# Shaping a nanobody against a PQQ enzyme repeat protein

A tyrosine sits in a loop of the target, at a site that also holds an isoleucine, a phenylalanine and several acidic side chains. The target was a PQQ enzyme repeat protein from Planctomycetaceae, possibly just one domain of it, and the binder was a 125-residue nanobody. Everything said here about structures and binding comes from computational prediction rather than measurement.

Target sequence: MSGGFLDDNAFSDQRPRRADSYQITDLLFLGFNSRVLAMDRDTGALIWSWKAPKGRSSYVAVLVDDEQLFVSIDGYTYCLDPFSGDQLWFNGLKGFGYGLPTLATAEQHTNSAGAAEMRAREQRRRNNSAQ

Starting nanobody: QVQLQESGGGLVQAGGSLRLSCAASGHTDNLFTVGWFRQAPGKEREFVGAIVLVRDSTSYADSVKDRFTISRDNAKNTVYLEMNNLKPEDTAVYYCAAAEKLSRYLYPPEKYDYWGQGTQVTVSS

The predicted pose of the binder on its target:
């Protein structure tokens, strides 16, 4: 096995200044009627729409964290690319039934300045998840 | 179902200016991004800059920042690359590319769905 097979960081080292398309905070995500939509939060322009291949529900739960978009619908779970709407994975959760989910993730904590921000971010997530 | 055609390449003296055009035809209503790339002989294709059409926001590689400007004429479905203060190291085949999906980053060429045939730019000293 060549050592090059496990080294795929080349593009992260070549990022030009001003080469970002959008920041994740420029997007608004909507989940409803078996769909997830992404919109430009400043203009309302539709960026993409995605219809769930499995699951039919007026209620679609979404959670965006660390540039991943998690979707729960009708007992099914998906992960989408928040910028393109491409489906990255699917889990049908066979045997767990259906119901209204609570979605949550966790965050990392690193130093005193970063520690304060991470604690504040965790509190916002808990408030969003406690509905 | 989108065709891209570059034009405006040629030979120019160092310090000079040149404007490239990228004309798009076909089903262009779904395009989100137009990028410019270049490739010198024996080198990999290099990101030059891009415009995100929904915002008219532009981004540039560090090597061309402040010398190159991307703009568009929506009525003509055309994106321009205005190149000023050209240097011999800017010599390359220039390609325009278009993407139908928004991506996190503009520089990876694999995120672009359509490519033009390229136009040669040669900067003599």
């Amino acid at each position: 096995m060549s050592g090059g097979f496990l080294d795929d960081n080349a593009f992260s080292d070549q990022r030009p200044r001003r080469a970002d398309s959008y920041q994740i905070t420029d997007l608004l995500f909507l989940g409803f009627n078996s769909r997830v939509l992404a919109m430009d939060r400043d203009t309302g322009a539709l960026i993409w729409s995605w219809k769930a291949p499995k699951g039919r529900s007026s209620y679609v739960a979404v959670l965006v964290d660390d540039e991943q978009l998690f979707v729960s619908i009708d007992g099914y779970t998906y992960c989408l690319d928040p910028f393109s709407g491409d489906q990255l994975w699917f889990n049908g959760l066979k045997g767990f039934g259906y119901g209204l989910p609570t979605l949550a993730t966790a965050e990392q904590h690193t130093n005193s300045a970063g520690a304060a921000e991470m604690r504040a971010r965790e509190q916002r997530r808990r408030n969003n998840s406690a509905q | 179902q989108v065709q891209l055609q570059e034009s405006g390449g040629g030979l120019v003296q160092a310090g000079g200016s040149l404007r490239l055009s990228c004309a798009a035809s076909g089903h262009t209503d779904n395009l989100f991004t137009v990028g410019w790339f270049r490739q010198a002989p024996g080198k990999e294709r290099e990101f030059v800059g891009a415009i995100v059409l929904v915002r008219d926001s532009t981004s540039y590689a560090d090597s061309v920042k402040d010398r190159f400007t991307i703009s568009r004429d929506n009525a003509k479905n055309t994106v321009y690359l205005e190149m000023n203060n050209l240097k011999p190291e800017d010599t390359a085949v220039y390609y325009c590319a278009a993407a139908e999906k928004l991506s996190r980053y503009l520089y990876p060429p694999e995120k672009y769905d359509y490519w033009g045939q390229g136009t040669q730019v040669t900067v003599s000293s």

Residues are numbered sequentially along each chain, not by an antibody scheme. In the starting model, the binder's CDR2 lay against the target's tyrosine, Y22, and nearby aspartates. CDR3 ran along target residues A19 to Y22 and reached F83, while CDR1 touched I47. All mutations were in the binder, and each variant was built from, and compared with, the best design so far.

## 1. R55->K, S57->N and S103->A

Together, these mutations were predicted to strengthen binding. In CDR2, R55 had rested on the target's Y22 and formed salt bridges with D26, D40 and D42. K55 kept those interactions and also lay against D40 and T43, so either positive side chain could serve this acidic cluster. S57 had made no lasting contact, whereas the longer N57 reached the target's S21 and Y22. In CDR3, position 103 gave up a backbone hydrogen bond to S21, and the new alanine only grazed F83.

The pose shifted too: the binder's V52 moved from S21 to Y22, V54 moved from Y22 to D40, and S59 lost its hydrogen bond to the backbone of R18. No single mutation could be credited, and all three were carried forward.

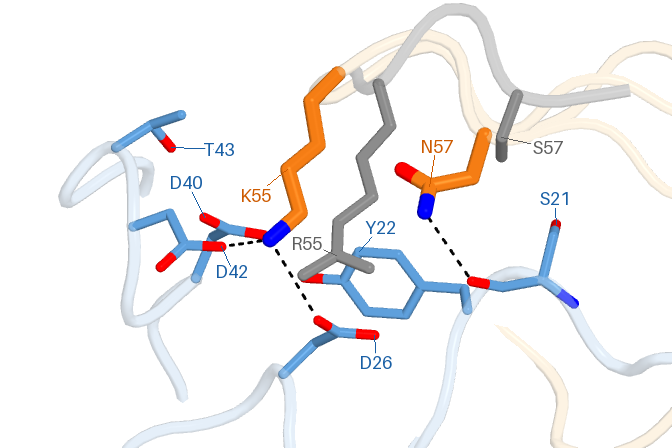
R55->K and S57->N near target S21, Y22, D26, D40 and D42, with old side chains in gray, new ones in orange and target residues in blue. The close-ups each come from a single predicted structure, whose polar contacts are dashed; a bond that most other predictions lack is treated as absent in the text.

## 2. Y107->L

This CDR3 mutation was predicted to weaken binding sharply, and it was dropped. Y107 had no lasting target contact in the best design so far, yet with leucine the nanobody could not be placed reliably. No lost contact accounted for the result.

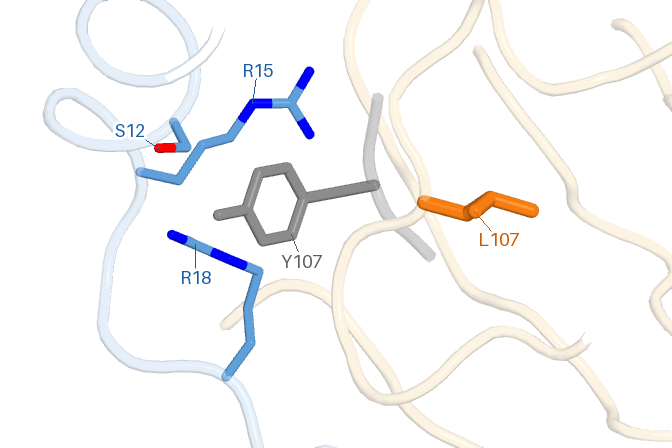
Y107->L laid onto the earlier design's pose, with target S12, R15 and R18.

## 3. L102->F

Predicted binding became much weaker, so leucine stayed. L102, in CDR3, had nestled against the target's Y22, I47 and F83, a hydrophobic patch well suited to an oily side chain. With phenylalanine, no dependable binding position emerged. Its rigid ring may have been the wrong shape for this space, even though it is also hydrophobic.

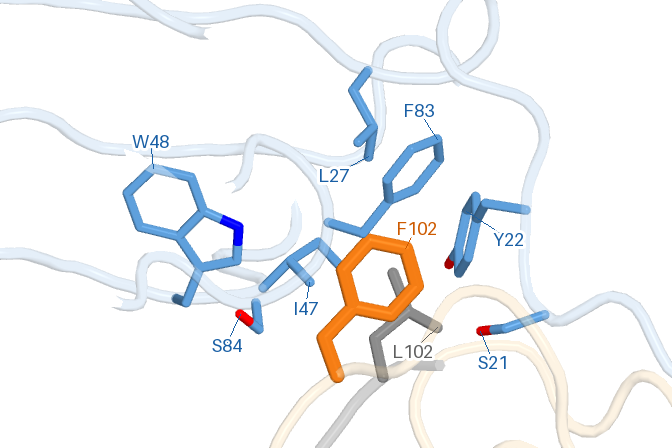
L102->F among target Y22, L27, I47, W48 and F83.

## 4. K101->Q, L102->F and Y105->T

This CDR3 combination was also predicted to weaken binding greatly and was set aside. K101 had lain against the target's S84 and formed a salt bridge with D86, which neutral glutamine cannot do. Y105 had no persistent contact. The variant's placement was uncertain, and since L102->F alone had produced a similar outcome, the other mutations could not be judged.

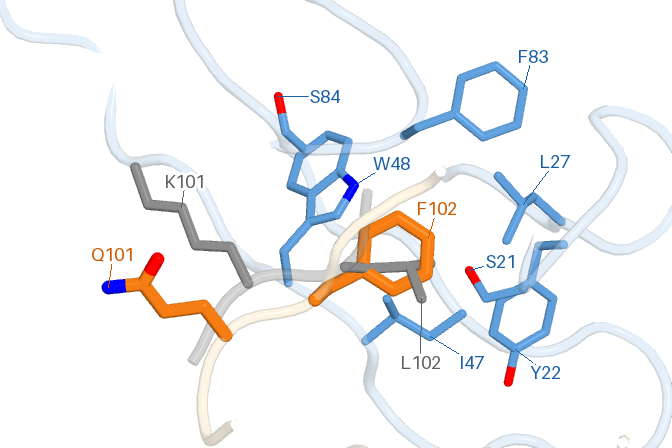
L102->F and K101->Q, with target Y22, I47, F83 and S84.

## 5. Y107->R

Arginine here was predicted to weaken binding severely and was not kept. As with leucine, the model lost a trustworthy pose although the tyrosine had held no stable contact. The nearby target segment is rich in arginines, but charge repulsion would not explain the similar result with neutral leucine, so the cause remained unclear.

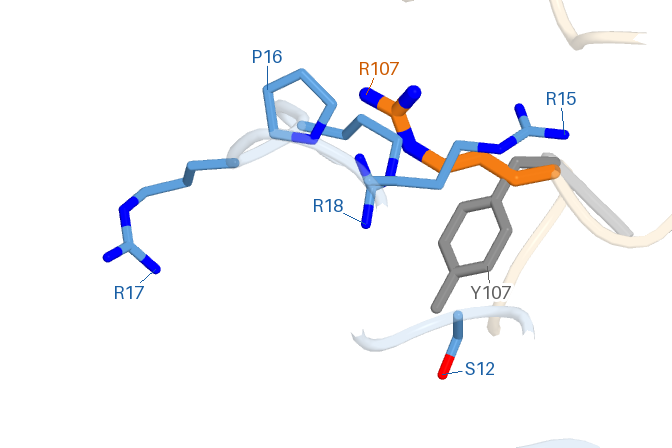
Y107->R laid onto the earlier design's pose, with target R15, P16, R17 and R18.

## 6. S59->R, K101->R and Y107->L

A large weakening of binding was predicted, and none of these mutations was retained. S59, in CDR2, had only brushed the target's S21, while K101 had paired with D86 through a charge that arginine would preserve. The variant found no reliable position. Y107->L had done as much alone, leaving the effect of either arginine unknown.

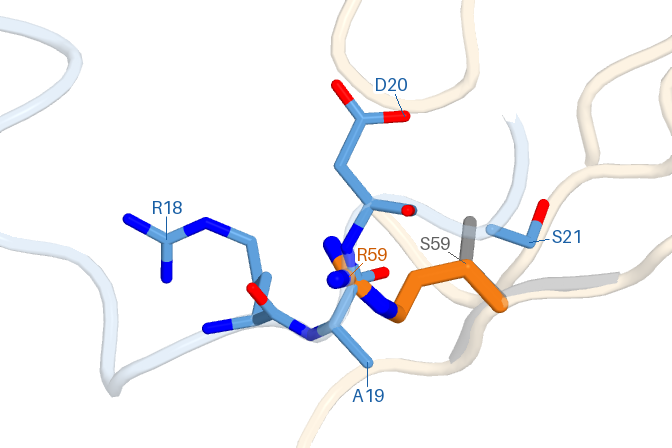
S59->R laid onto the earlier design's pose, with target R18, A19, D20 and S21.

## 7. F32->L

This CDR1 mutation was predicted to strengthen binding and joined the best design so far. F32 had pressed against the target's I47, whereas the smaller leucine touched it only lightly. The pose shifted, the binder's D62 gained a salt bridge with the target's R17, and Y107 came to rest on P16. The benefit may have come from letting the nanobody settle differently, since the contact at position 32 itself became lighter.

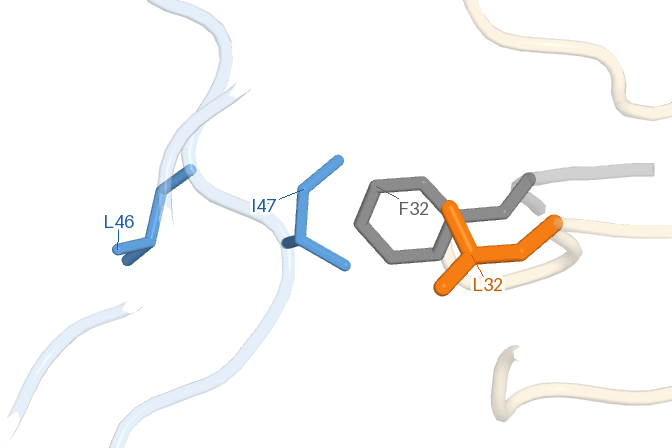
F32->L beside target L46 and I47.

## 8. P108->W

Tryptophan was predicted to weaken binding, so proline remained. P108, in CDR3, had skimmed the target's F11, but W108 found no lasting partner despite its size. The pose moved and the binder's D62 lost its salt bridge with R17. Proline restricts backbone motion, so replacing it may have altered the loop's shape.

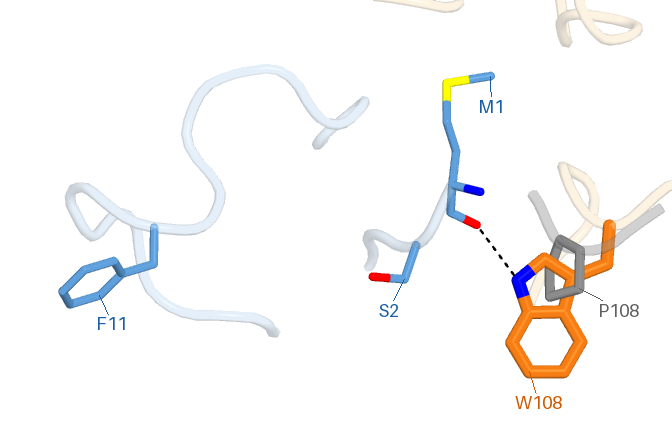
P108->W with target M1, S2 and F11.

## 9. N57->R, L102->P and P109->R

These mutations were predicted to make binding far weaker and were discarded. N57 had by then been hydrogen-bonding to the backbone of the target's D20 as well as touching S21 and Y22. L102 had occupied the hydrophobic patch, and P109 had no regular contact. No convincing pose was found for the variant. Proline at 102 could have spoiled the fit to the patch, as phenylalanine may have, but the mutations' effects could not be separated.

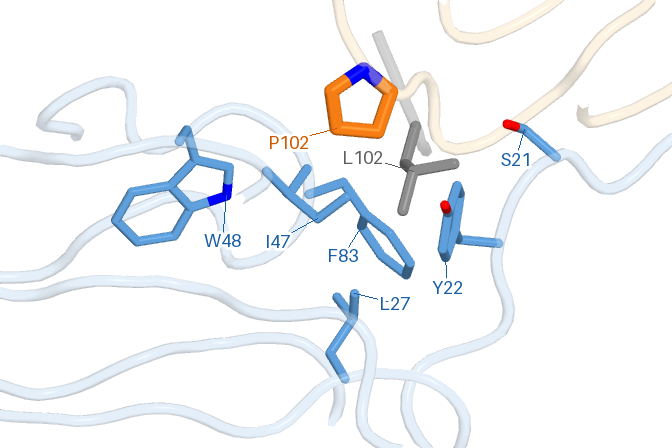
L102->P with target Y22, L27, I47 and F83.

## 10. S59->D, Y107->V and P109->L

Predicted binding was essentially unchanged, and the combination was not adopted. D59 lay against the target's S21, as serine had. V107 lost the tyrosine's contacts with R15 and P16, and position 109 still had no steady partner. In the shifted pose, the binder's T58 gained a backbone-to-backbone hydrogen bond with S21, while D62 parted from R17. A neutral result like this can conceal opposing effects.

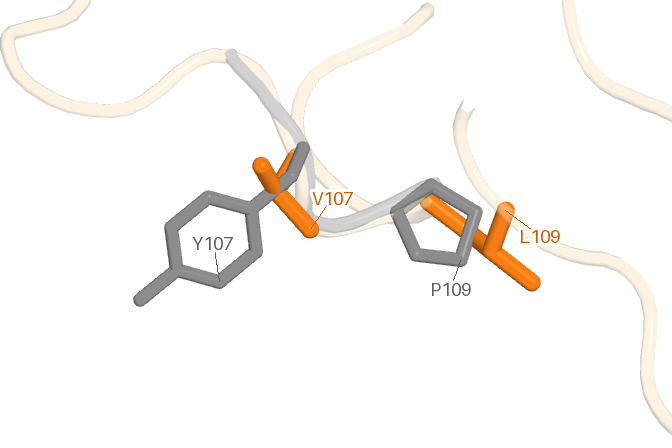
Y107->V and P109->L, with the old binder laid onto the new pose and no target residue close enough to draw.

## 11. E110->K

Reversing this CDR3 charge left predicted binding about the same, so glutamate stayed. Neither side chain made a lasting target contact. The pose shifted, separating the binder's D62 from R17 and Y107 from R15 and P16, which suggested that those contacts contributed little.

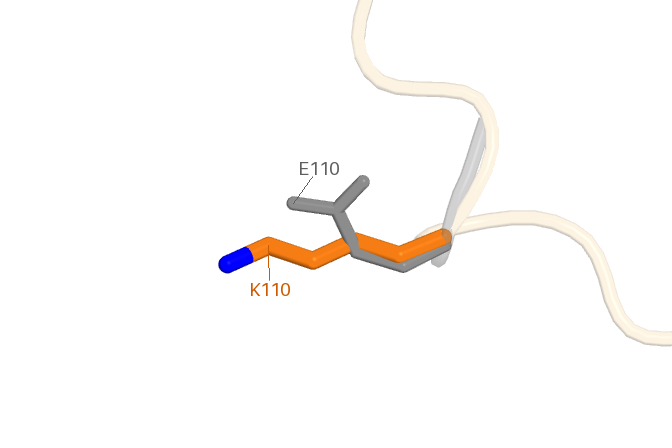
E110->K, with the old binder laid onto the new pose and no target residue close enough to draw.

## 12. R104->V

This mutation was predicted to weaken binding greatly and was rejected. R104, in CDR3, had lain against the target's E67 and F83 and formed a salt bridge with E67, despite being near the like-charged R18. Valine kept only the F83 contact, and the pose shifted, again separating D62 from R17. Arginine probably suited this spot because its long chain could cover the ring while its charged tip reached the glutamate.

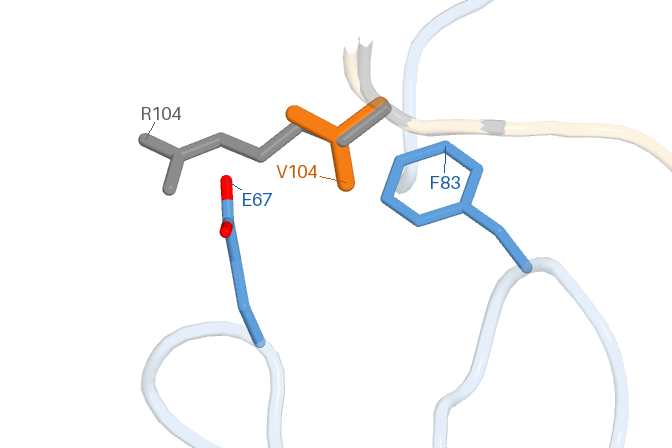
R104->V with target E67 and F83, the old binder laid onto the new pose.

## 13. Y107->E

Glutamate made no appreciable difference to predicted binding, and tyrosine was retained. E107 lost the contacts with the target's R15 and P16 and formed no lasting salt bridge with the nearby arginines. The pose moved and D62 left R17. Unlike the costly leucine and arginine replacements, this one was made after F32->L, so the difference could reflect either the side chain or the surrounding design.

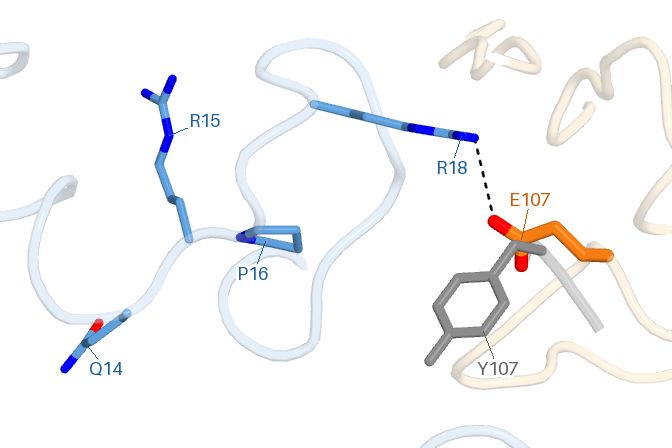
Y107->E near target Q14, R15, P16 and R18.

## 14. V52->P, V54->H and R104->S

Binding was predicted to weaken drastically, and the variant was dropped. In CDR2, V52 had touched the target's Y22, and V54 had touched D40 and I47. The mutated nanobody could not be positioned with confidence. Serine, like valine, cannot replace R104's salt bridge with E67, a plausible cause, although the CDR2 mutations may also have contributed.

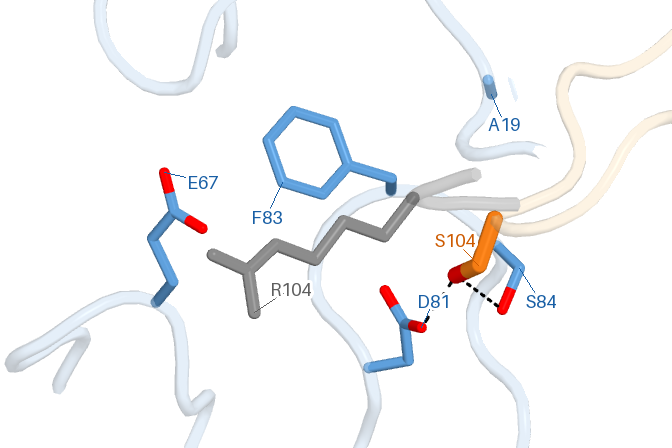
R104->S with target E67, D81, F83 and S84.

## 15. S59->D

On its own, this mutation was predicted to strengthen binding, and it was carried forward. Aspartate rested on the target's S21 just as serine had. The pose shifted, and the binder lost D62's salt bridge with R17 and Y107's contacts with R15 and P16. A negative charge may suit the neighboring arginine-rich segment, but no new contact explained the gain. The result also suggested that Y107->V, P109->L or both had offset this benefit in variant 10.

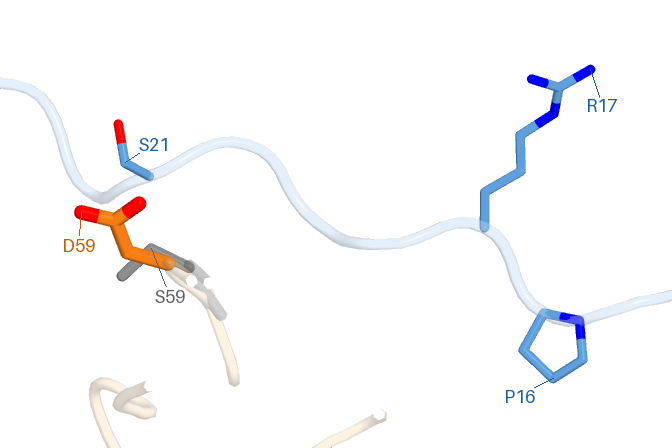
S59->D with target P16, R17 and S21.

## 16. D56->S

Predicted binding held roughly level, and aspartate was kept. D56, in CDR2, had made only glancing contact with the target's A19, and serine made none that lasted. With a shift in pose, the binder's V54 left I47, and K55 no longer rested against D26 but kept its salt bridges.

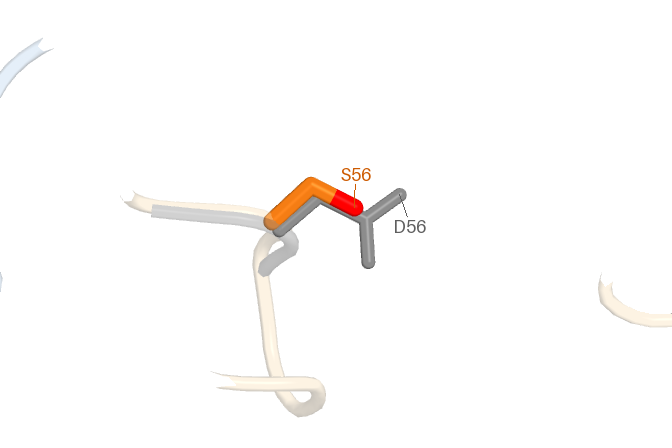
D56->S, with no target residue close enough to draw.

## What this target wants from a binder

The best design overall came from variant 15 and carried F32->L, R55->K, S57->N, S59->D and S103->A. It was predicted to bind far more strongly than the starting nanobody, with moderate confidence in the modelled interface.

Final nanobody: QVQLQESGGGLVQAGGSLRLSCAASGHTDNLLTVGWFRQAPGKEREFVGAIVLVKDNTDYADSVKDRFTISRDNAKNTVYLEMNNLKPEDTAVYYCAAAEKLARYLYPPEKYDYWGQGTQVTVSS

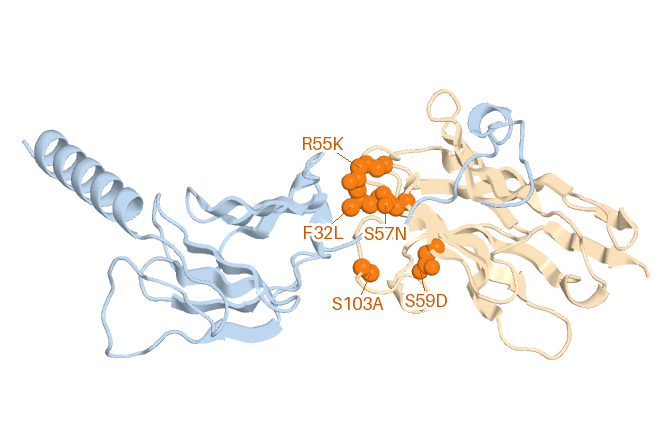
The whole final complex, with the target in pale blue, the binder in pale orange and side chains that differ from the start as orange spheres.

The predictions favored hydrophobic contact around the target's Y22, flanked by positive charges. Single mutations gave the clearest support for leucine at binder position 102, against Y22, I47 and F83, and for arginine at 104, against E67 and F83. They also favored leucine over phenylalanine at 32, beside I47, and aspartate over serine at 59, beside S21.

Other features persisted in the model without being tested alone. The binder's K55 met the target's D26, D40 and D42, and K101 paired with D86. N57 hydrogen-bonded to the backbone of D20, while V52 covered Y22 and V54 lay against D40 and I47.

The predictions argued against phenylalanine at 102, a short uncharged side chain at 104 and tryptophan at 108. Position 107 called for caution, since leucine and arginine were costly in an earlier design while glutamate was tolerated later. Contacts with the target's R15 to R17 appeared dispensable, and the mutations at binder positions 56 and 110 offered no predicted gain.